Side-chain edits in a nanobody against an NlpC/P60 family protein

The target is an NlpC/P60 family protein from Enterobacterales.

Target sequence: STSEQQETGKSISRAQLRTGDLVLFRAGSTGRHVGIYLGNNQFVHASTSSGLTISSMDEPYWKKRYNEARRVLSRS

Starting nanobody, numbered sequentially rather than by an antibody scheme: QLQLVESGGGLVQAGGSLRLSCTASGSADMMGWFRQGPGKEREFVAYIHWSHGSTYYADSVKGRFTISRDNAKNTLYLQMNSLKSEDTAVYYCAALEEGDEPTKVWGKGTRVTVSS

A model of the two together, with the target as the first chain:
Amino acid sequence: STSEQQETGKSISRAQLRTGDLVLFRAGSTGRHVGIYLGNNQFVHASTSSGLTISSMDEPYWKKRYNEARRVLSRS
Amino acid sequence: QLQLVESGGGLVQAGGSLRLSCTASGSADMMGWFRQGPGKEREFVAYIHWSHGSTYYADSVKGRFTISRDNAKNTLYLQMNSLKSEDTAVYYCAALEEGDEPTKVWGKGTRVTVSS
């Protein structure tokens, strides 16, 4: 598990979120739903009915289901 | 693993236009562009849902930039019009690859310089 952190990203606290980080929620049919953090507590994610959707991490539905965040490093 | 290759960056005069391309080695569910200007934090530019075609843009680029895709070529485009010095940045293509372990893939970046 530790040897895989570089490929799957590093765990990031909510306070350390940056644009581009993955945010994961306990939602959806698989119990796992992913979005991409956009800043200002917003994230973009996919819906089969409407395509891209922007939601707030402060909205009660998403706040309650927040699981973790991960950062996949880009090259500098 | 999915690979992303950006191209199309360069030097352009303010008010001008430039088109960036990002070719993917396979399919992804969402793709988009981020950028990082000199001395600035990385920021979101635009995203597209690959199958649905819906798009979302950062306020700073809305009306000037257009994201699009060519499904046959697995290629993402960013048409940048009315460029400003503030648009100077390294532009990164990014893709969300879904599966049992969702992951995000970054390209190497392509530099855009807008001269005044």

Every structure and every verdict on binding here comes from prediction, not measurement.

Step 1. Y56G removes the side chain of binder Tyr56, which lies just past CDR2 and rests on target Leu38 and Ile54. The calculation is about indifferent, so the starting design remains the current lead. Gly56 makes no lasting contact, but binder Tyr47 now reaches target Val44 and Leu52, which may offset the missing ring.

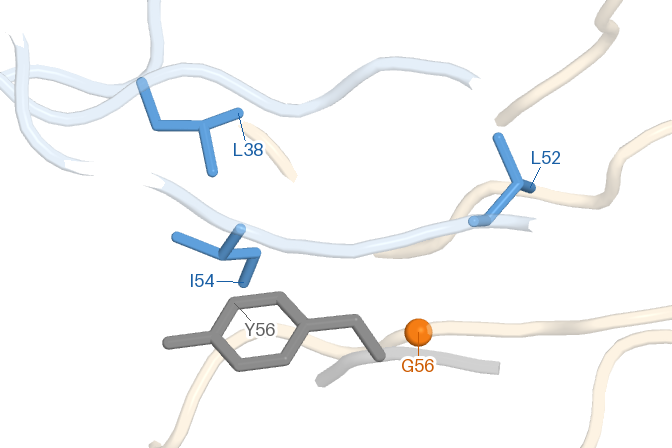
Y56G, with the old side chain in gray, the new residue in orange and target Leu38, Leu52 and Ile54 in blue. Here and below, any dashes link polar atoms that lie close in one sampled model; the description keeps to bonds found in a majority of the models.

Step 2. I48V and K104M are made together. Binder Ile48 has no stable contact with the target, while Lys104 in CDR3 hydrogen-bonds to the backbone of target Gly20 and lies against Gly20, Leu22, Ile36 and Val72. The pair is strongly favored by the calculation and becomes the current lead. Val48 only grazes target Leu52, and Met104 lets go of Gly20 but keeps the aliphatic partners. Methionine plausibly fills this hydrophobic patch without the cost of burying a charge, although neither edit is tested alone.

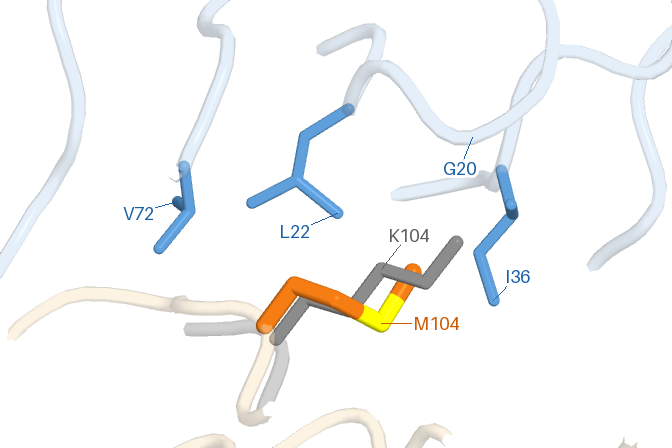
K104M among target Gly20, Leu22, Ile36 and Val72.

Step 3. L96F enlarges binder Leu96, a CDR3 residue in contact with target Val34. The variant underperforms in silico and is set aside. Phe96 spans target Leu22, Val34 and Ile36, while binder Glu98 loses Val34 and binder His49 loses target Ala46. The ring may gain its reach by displacing other parts of the binder.

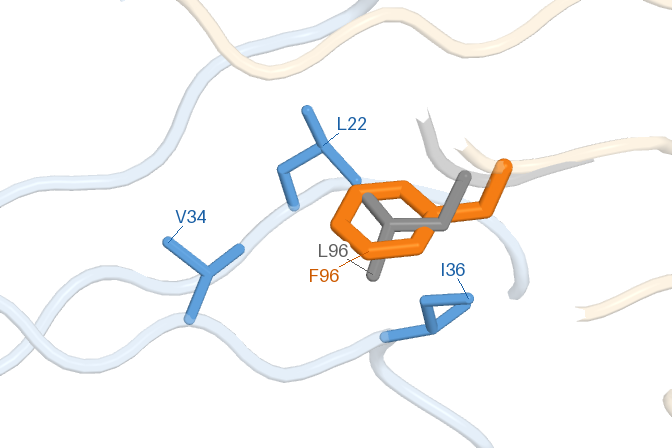
L96F beside target Leu22, Val34 and Ile36.

Step 4. L96I replaces the same leucine on target Val34 with its isomer. This edit is expected to hurt, and Leu96 stays. Ile96 touches target Val34 and Ile36, but binder Glu98 again leaves Val34. Both replacements add hydrophobic contact, so the particular shape of leucine probably matters to how the loop sits.

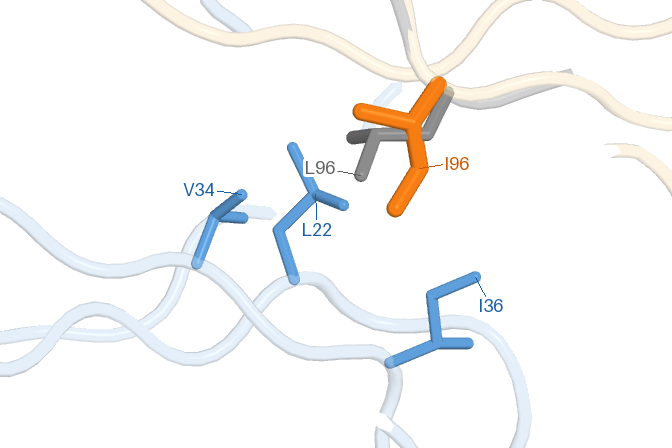
L96I beside target Leu22, Val34 and Ile36.

Step 5. D100K reverses the charge of binder Asp100 in CDR3, whose backbone hydrogen-bonds to target Arg32. The prediction hardly moves, and the current lead stands. Lys100 makes the same bond, which runs through the main chain and so presumably depends little on the side chain.

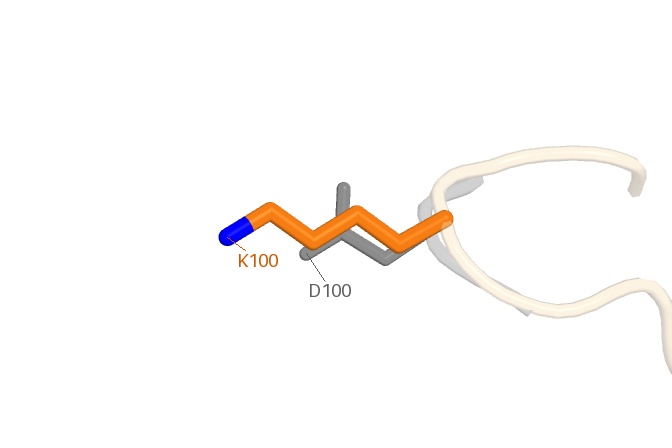
D100K, with no target residue near enough to be drawn.

Step 6. M104L puts a branched side chain in place of binder Met104, which sits on target Leu22, Ile36 and Val72. The calculation disfavors it, and methionine is retained. Leu104 keeps Leu22 and Ile36 but trades Val72 for Gly20, and binder Glu101 loses its salt bridge to target Arg32. The patch seems to need the length and flexibility of methionine as well as its hydrophobicity.

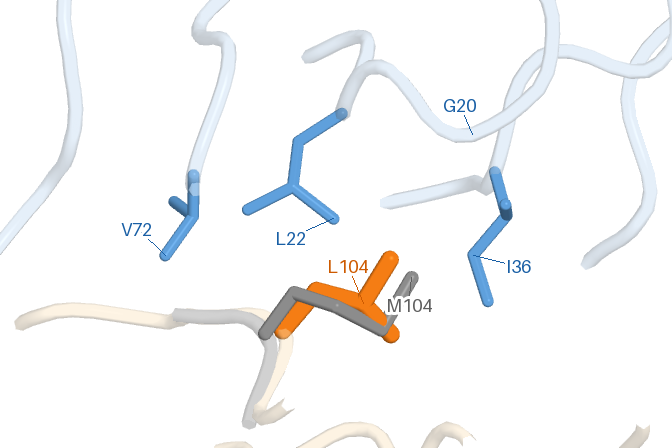
M104L among target Gly20, Leu22, Ile36 and Val72.

Step 7. Y56I exchanges the ring of binder Tyr56, on target Leu38 and Ile54, for a compact aliphatic group. The variant outperforms the current lead in silico and takes its place. Ile56 lies along target Leu52, Thr53 and Ile54, and binder Phe34 and Leu96 both pick up target Ile36. A closer fit to this strand may let the wider interface settle, outweighing losses that include the salt bridge from binder Glu101 to target Arg32.

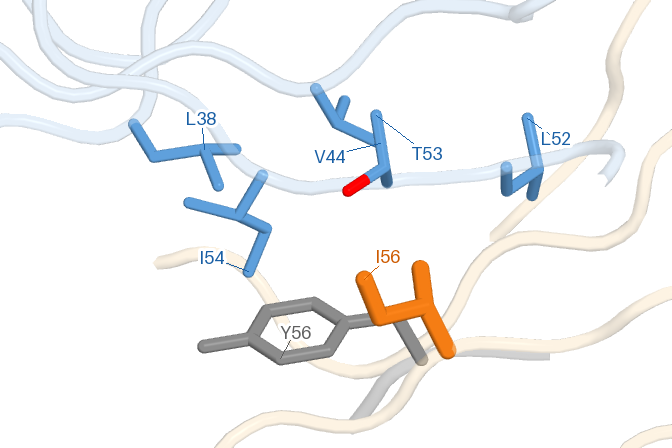
Y56I with target Leu38, Val44, Leu52, Thr53 and Ile54.

Step 8. E101D and T103Q both alter CDR3. Binder Glu101 touches target Thr8 and forms a salt bridge with Arg70, while binder Thr103 hydrogen-bonds to the backbone of target Glu7. Together the edits are expected to hurt, and neither is kept. The shorter Asp101 holds Arg70 but not Thr8, and Gln103 gives up the hydrogen bond and merely brushes target Leu22. Binder Trp106 also loses its bond to the backbone of target Val72. These losses could explain the result, but the cost cannot be assigned to either edit.

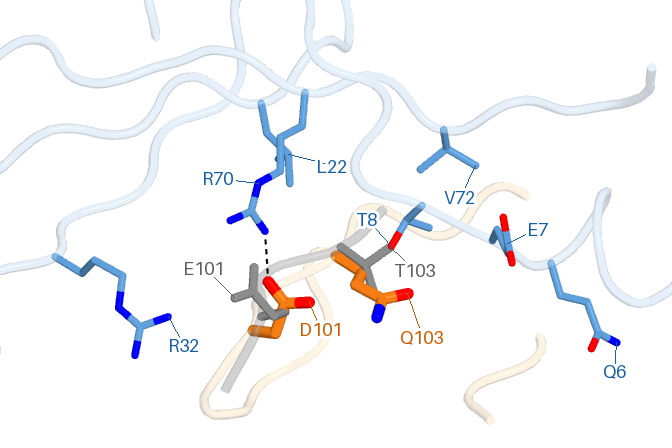
E101D and T103Q with nearby target residues, including Glu7, Thr8, Leu22, Arg32 and Arg70.

Step 9. S54F and G99Y introduce aromatic rings into CDR2 and CDR3. Binder Ser54 hydrogen-bonds to the backbone of target Leu52, whereas Gly99 has no regular partner. The combination is disfavored by the calculation and dropped. Phe54 leans on target Gly51 without the hydrogen bond, and Tyr99 finds no consistent contact. The missing hydroxyl, the loss of glycine's flexibility, or both may be responsible.

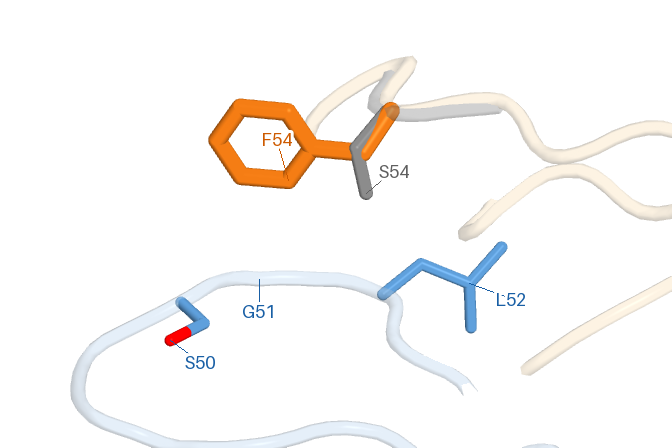
S54F next to target Ser50, Gly51 and Leu52.

Step 10. I56M lengthens binder Ile56, which lines target Leu52, Thr53 and Ile54. In silico the variant underperforms, so isoleucine stays. Met56 touches the same residues, and the contacts do not explain the difference. One possibility is that the stiffer isoleucine gives up less freedom on binding.

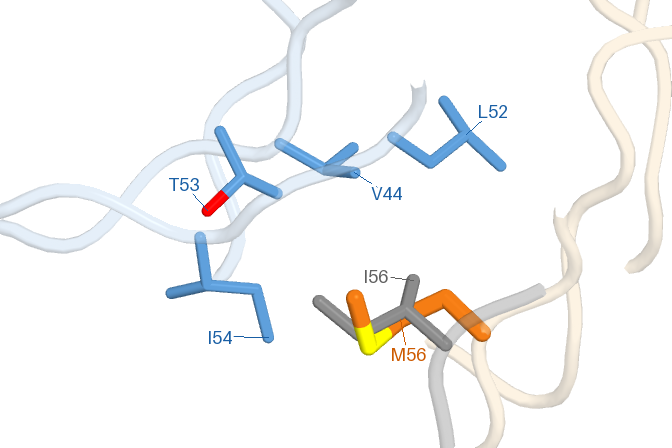
I56M with target Val44, Leu52, Thr53 and Ile54.

Step 11. H52L replaces binder His52, a CDR2 residue resting on target Gly51. The edit is expected neither to help nor to hurt and is not adopted. The leucine only skims Gly51, suggesting that the histidine's contact contributes little.

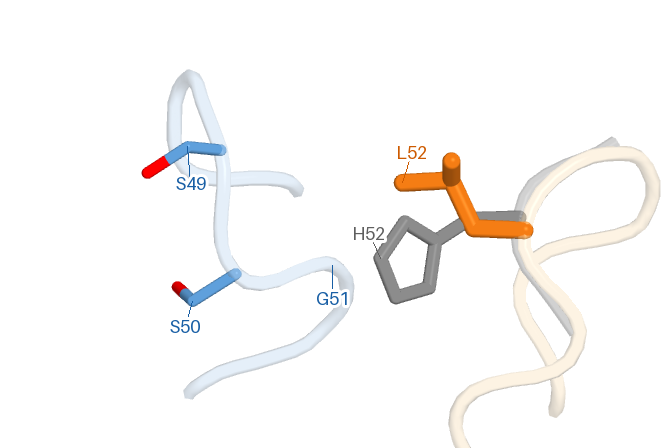
H52L near target Ser49, Ser50 and Gly51.

Step 12. Y47M changes binder Tyr47, just before CDR2, where it touches target Ile36. The calculation favors the variant, which becomes the current lead. Met47 bridges target Ile36 and Leu52, and a flexible nonpolar chain probably fits between them more readily than a rigid phenol. Elsewhere, binder Glu101 regains its salt bridge to target Arg32, while binder Thr103 loses its bond to target Glu7.

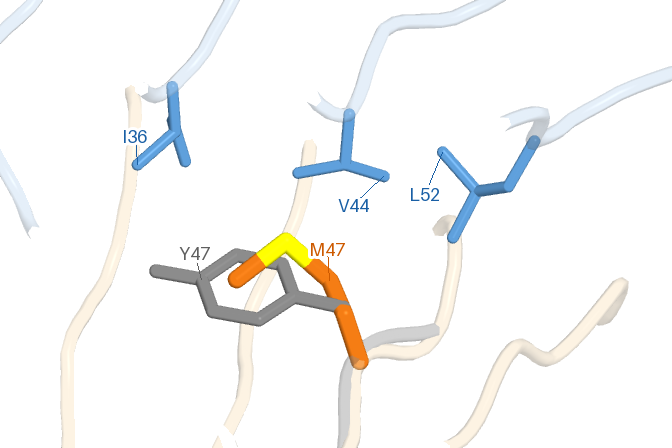
Y47M with target Ile36, Val44 and Leu52.

Step 13. H52S shrinks binder His52, still against target Gly51. The variant performs about equally in silico, and histidine remains. Ser52 has no persistent contact with the target. Taken with H52L, this suggests a peripheral position that carries little of the interface.

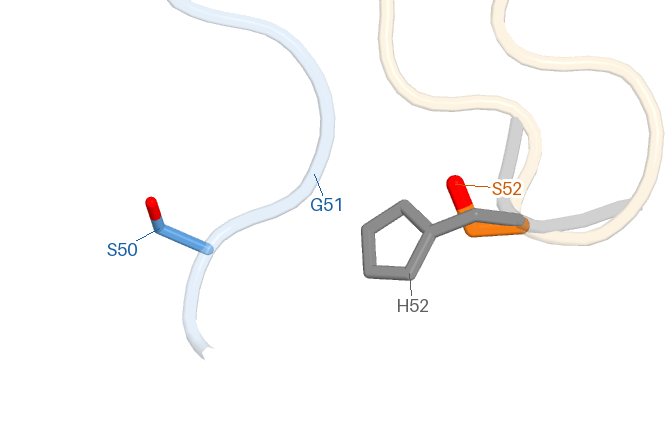
H52S near target Ser50 and Gly51.

Step 14. H49W enlarges binder His49, a CDR2 residue lying on target Leu52. The calculation shows no real preference, leaving the current lead in place. Trp49 spreads over target Ala46, Ser47, Thr48, Gly51 and Leu52, while binder Glu101 parts from target Arg32. The added partners are small or polar and may offer little reward for being covered.

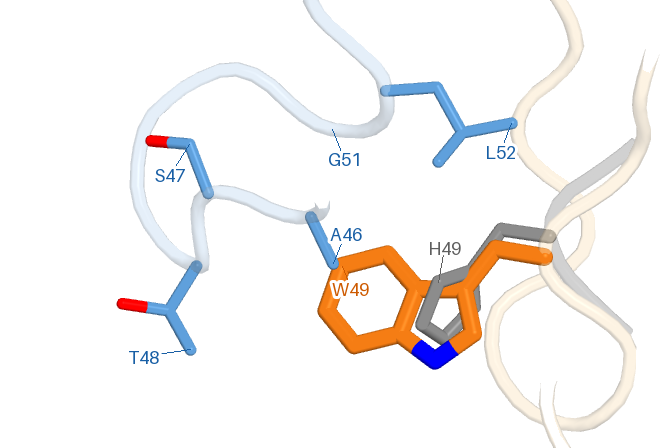
H49W with target Ala46, Ser47, Thr48, Gly51 and Leu52.

Step 15. H49S puts a small polar residue in place of that histidine on target Leu52. Predicted binding is essentially unchanged, and the edit is not carried forward. Ser49 still reaches Leu52, and binder Thr103 recovers its bond to target Glu7. Side-chain size appears to matter little here.

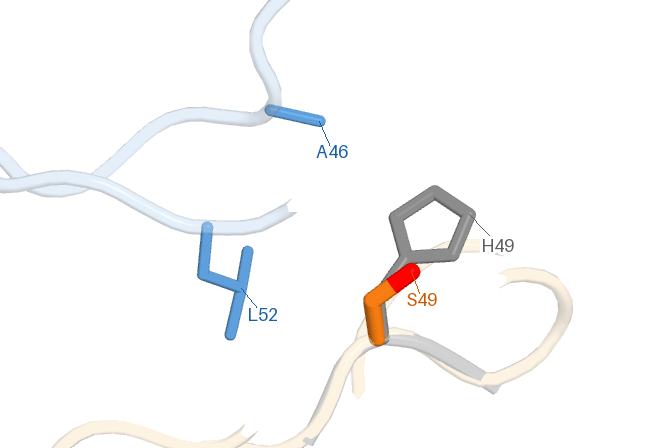
H49S beside target Ala46 and Leu52.

Step 16. V48E places a charge at binder Val48, which makes only glancing contact with target Leu52. The edit is neutral in the calculation, so valine stays. Glu48 is just as marginal to the interface, so its charge probably escapes burial against the target.

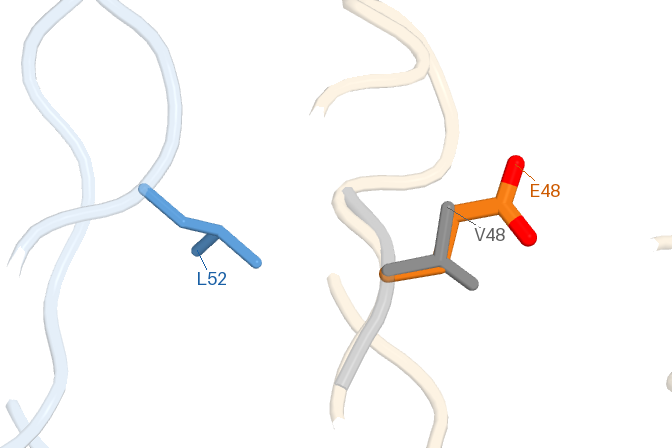
V48E near target Leu52.

Step 17. I56Y and P102G are combined. Binder Ile56 lines target Leu52, Thr53 and Ile54, and binder Pro102 in CDR3 sits on target Leu24 and Val34. The variant underperforms by a wide margin in silico and is discarded. Tyr56 returns to target Leu38 and Ile54, Gly102 only brushes target Leu22 and Val34, and binder Leu96 and Glu98 lose target Ile36 and Val34, respectively. Undoing step 7 probably accounts for part of the drop. Replacing rigid proline with glycine may also loosen CDR3, but that edit is not tested alone.

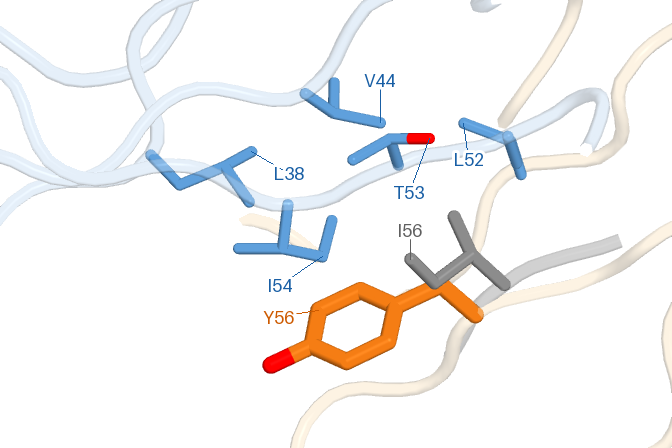
I56Y with target Leu38, Val44, Leu52, Thr53 and Ile54.

Step 18. H49Y substitutes a phenol ring for the imidazole of binder His49 on target Leu52. The calculation puts the variant about level with the current lead, which is retained. Tyr49 covers target Ala46, Gly51 and Leu52. As with tryptophan, the extra surface seems to be worth little.

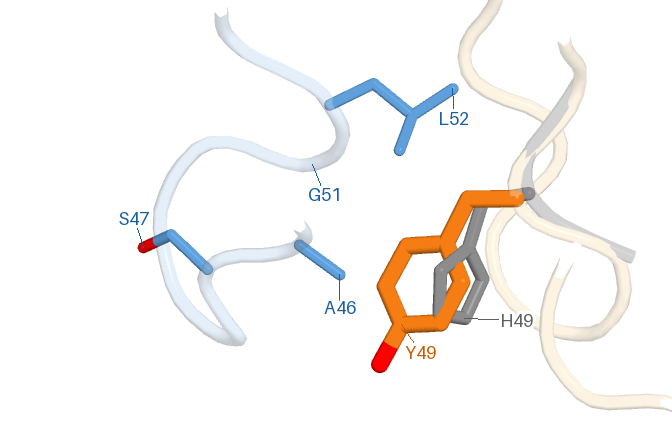
H49Y with target Ala46, Ser47, Gly51 and Leu52.

The best design overall is the one from step 12. It carries Y47M, I48V, Y56I and K104M, far outperforms the starting nanobody in silico, and has a confidently predicted interface.

Final sequence: QLQLVESGGGLVQAGGSLRLSCTASGSADMMGWFRQGPGKEREFVAMVHWSHGSTIYADSVKGRFTISRDNAKNTLYLQMNSLKSEDTAVYYCAALEEGDEPTMVWGKGTRVTVSS

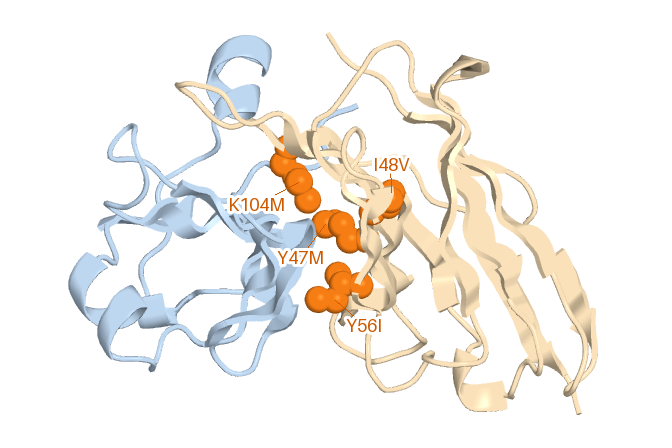
The final complex, with the target in pale blue, the binder in pale orange and the side chains that differ from the start as orange spheres.

Against this target, the predictions favor well-fitted nonpolar side chains on the strand surface around target Leu22, Val34, Ile36, Leu52 and Ile54. On the binder, that means flexible methionine at position 47 to bridge target Ile36 and Leu52, methionine at 104 to reach target Val72, compact isoleucine at 56 and leucine at 96. Hydrophobicity alone is not enough, since Leu104, Met56, Tyr56, Phe96 and Ile96 all fare worse.

Around this core, the favored design keeps binder Ser54 for its hydrogen bond to the target backbone, Glu101 for salt bridges to target Arg32 and Arg70, and Pro102 against target Leu24 and Val34. The case for preserving these, along with binder Gly99 and Thr103, rests on paired edits only. Binder positions 49, 52 and 100 tolerate the replacements tried, and position 48 accepts glutamate. The predictions argue against adding bulk merely to touch more of the target, which brings no gain at position 49 and a loss at 96.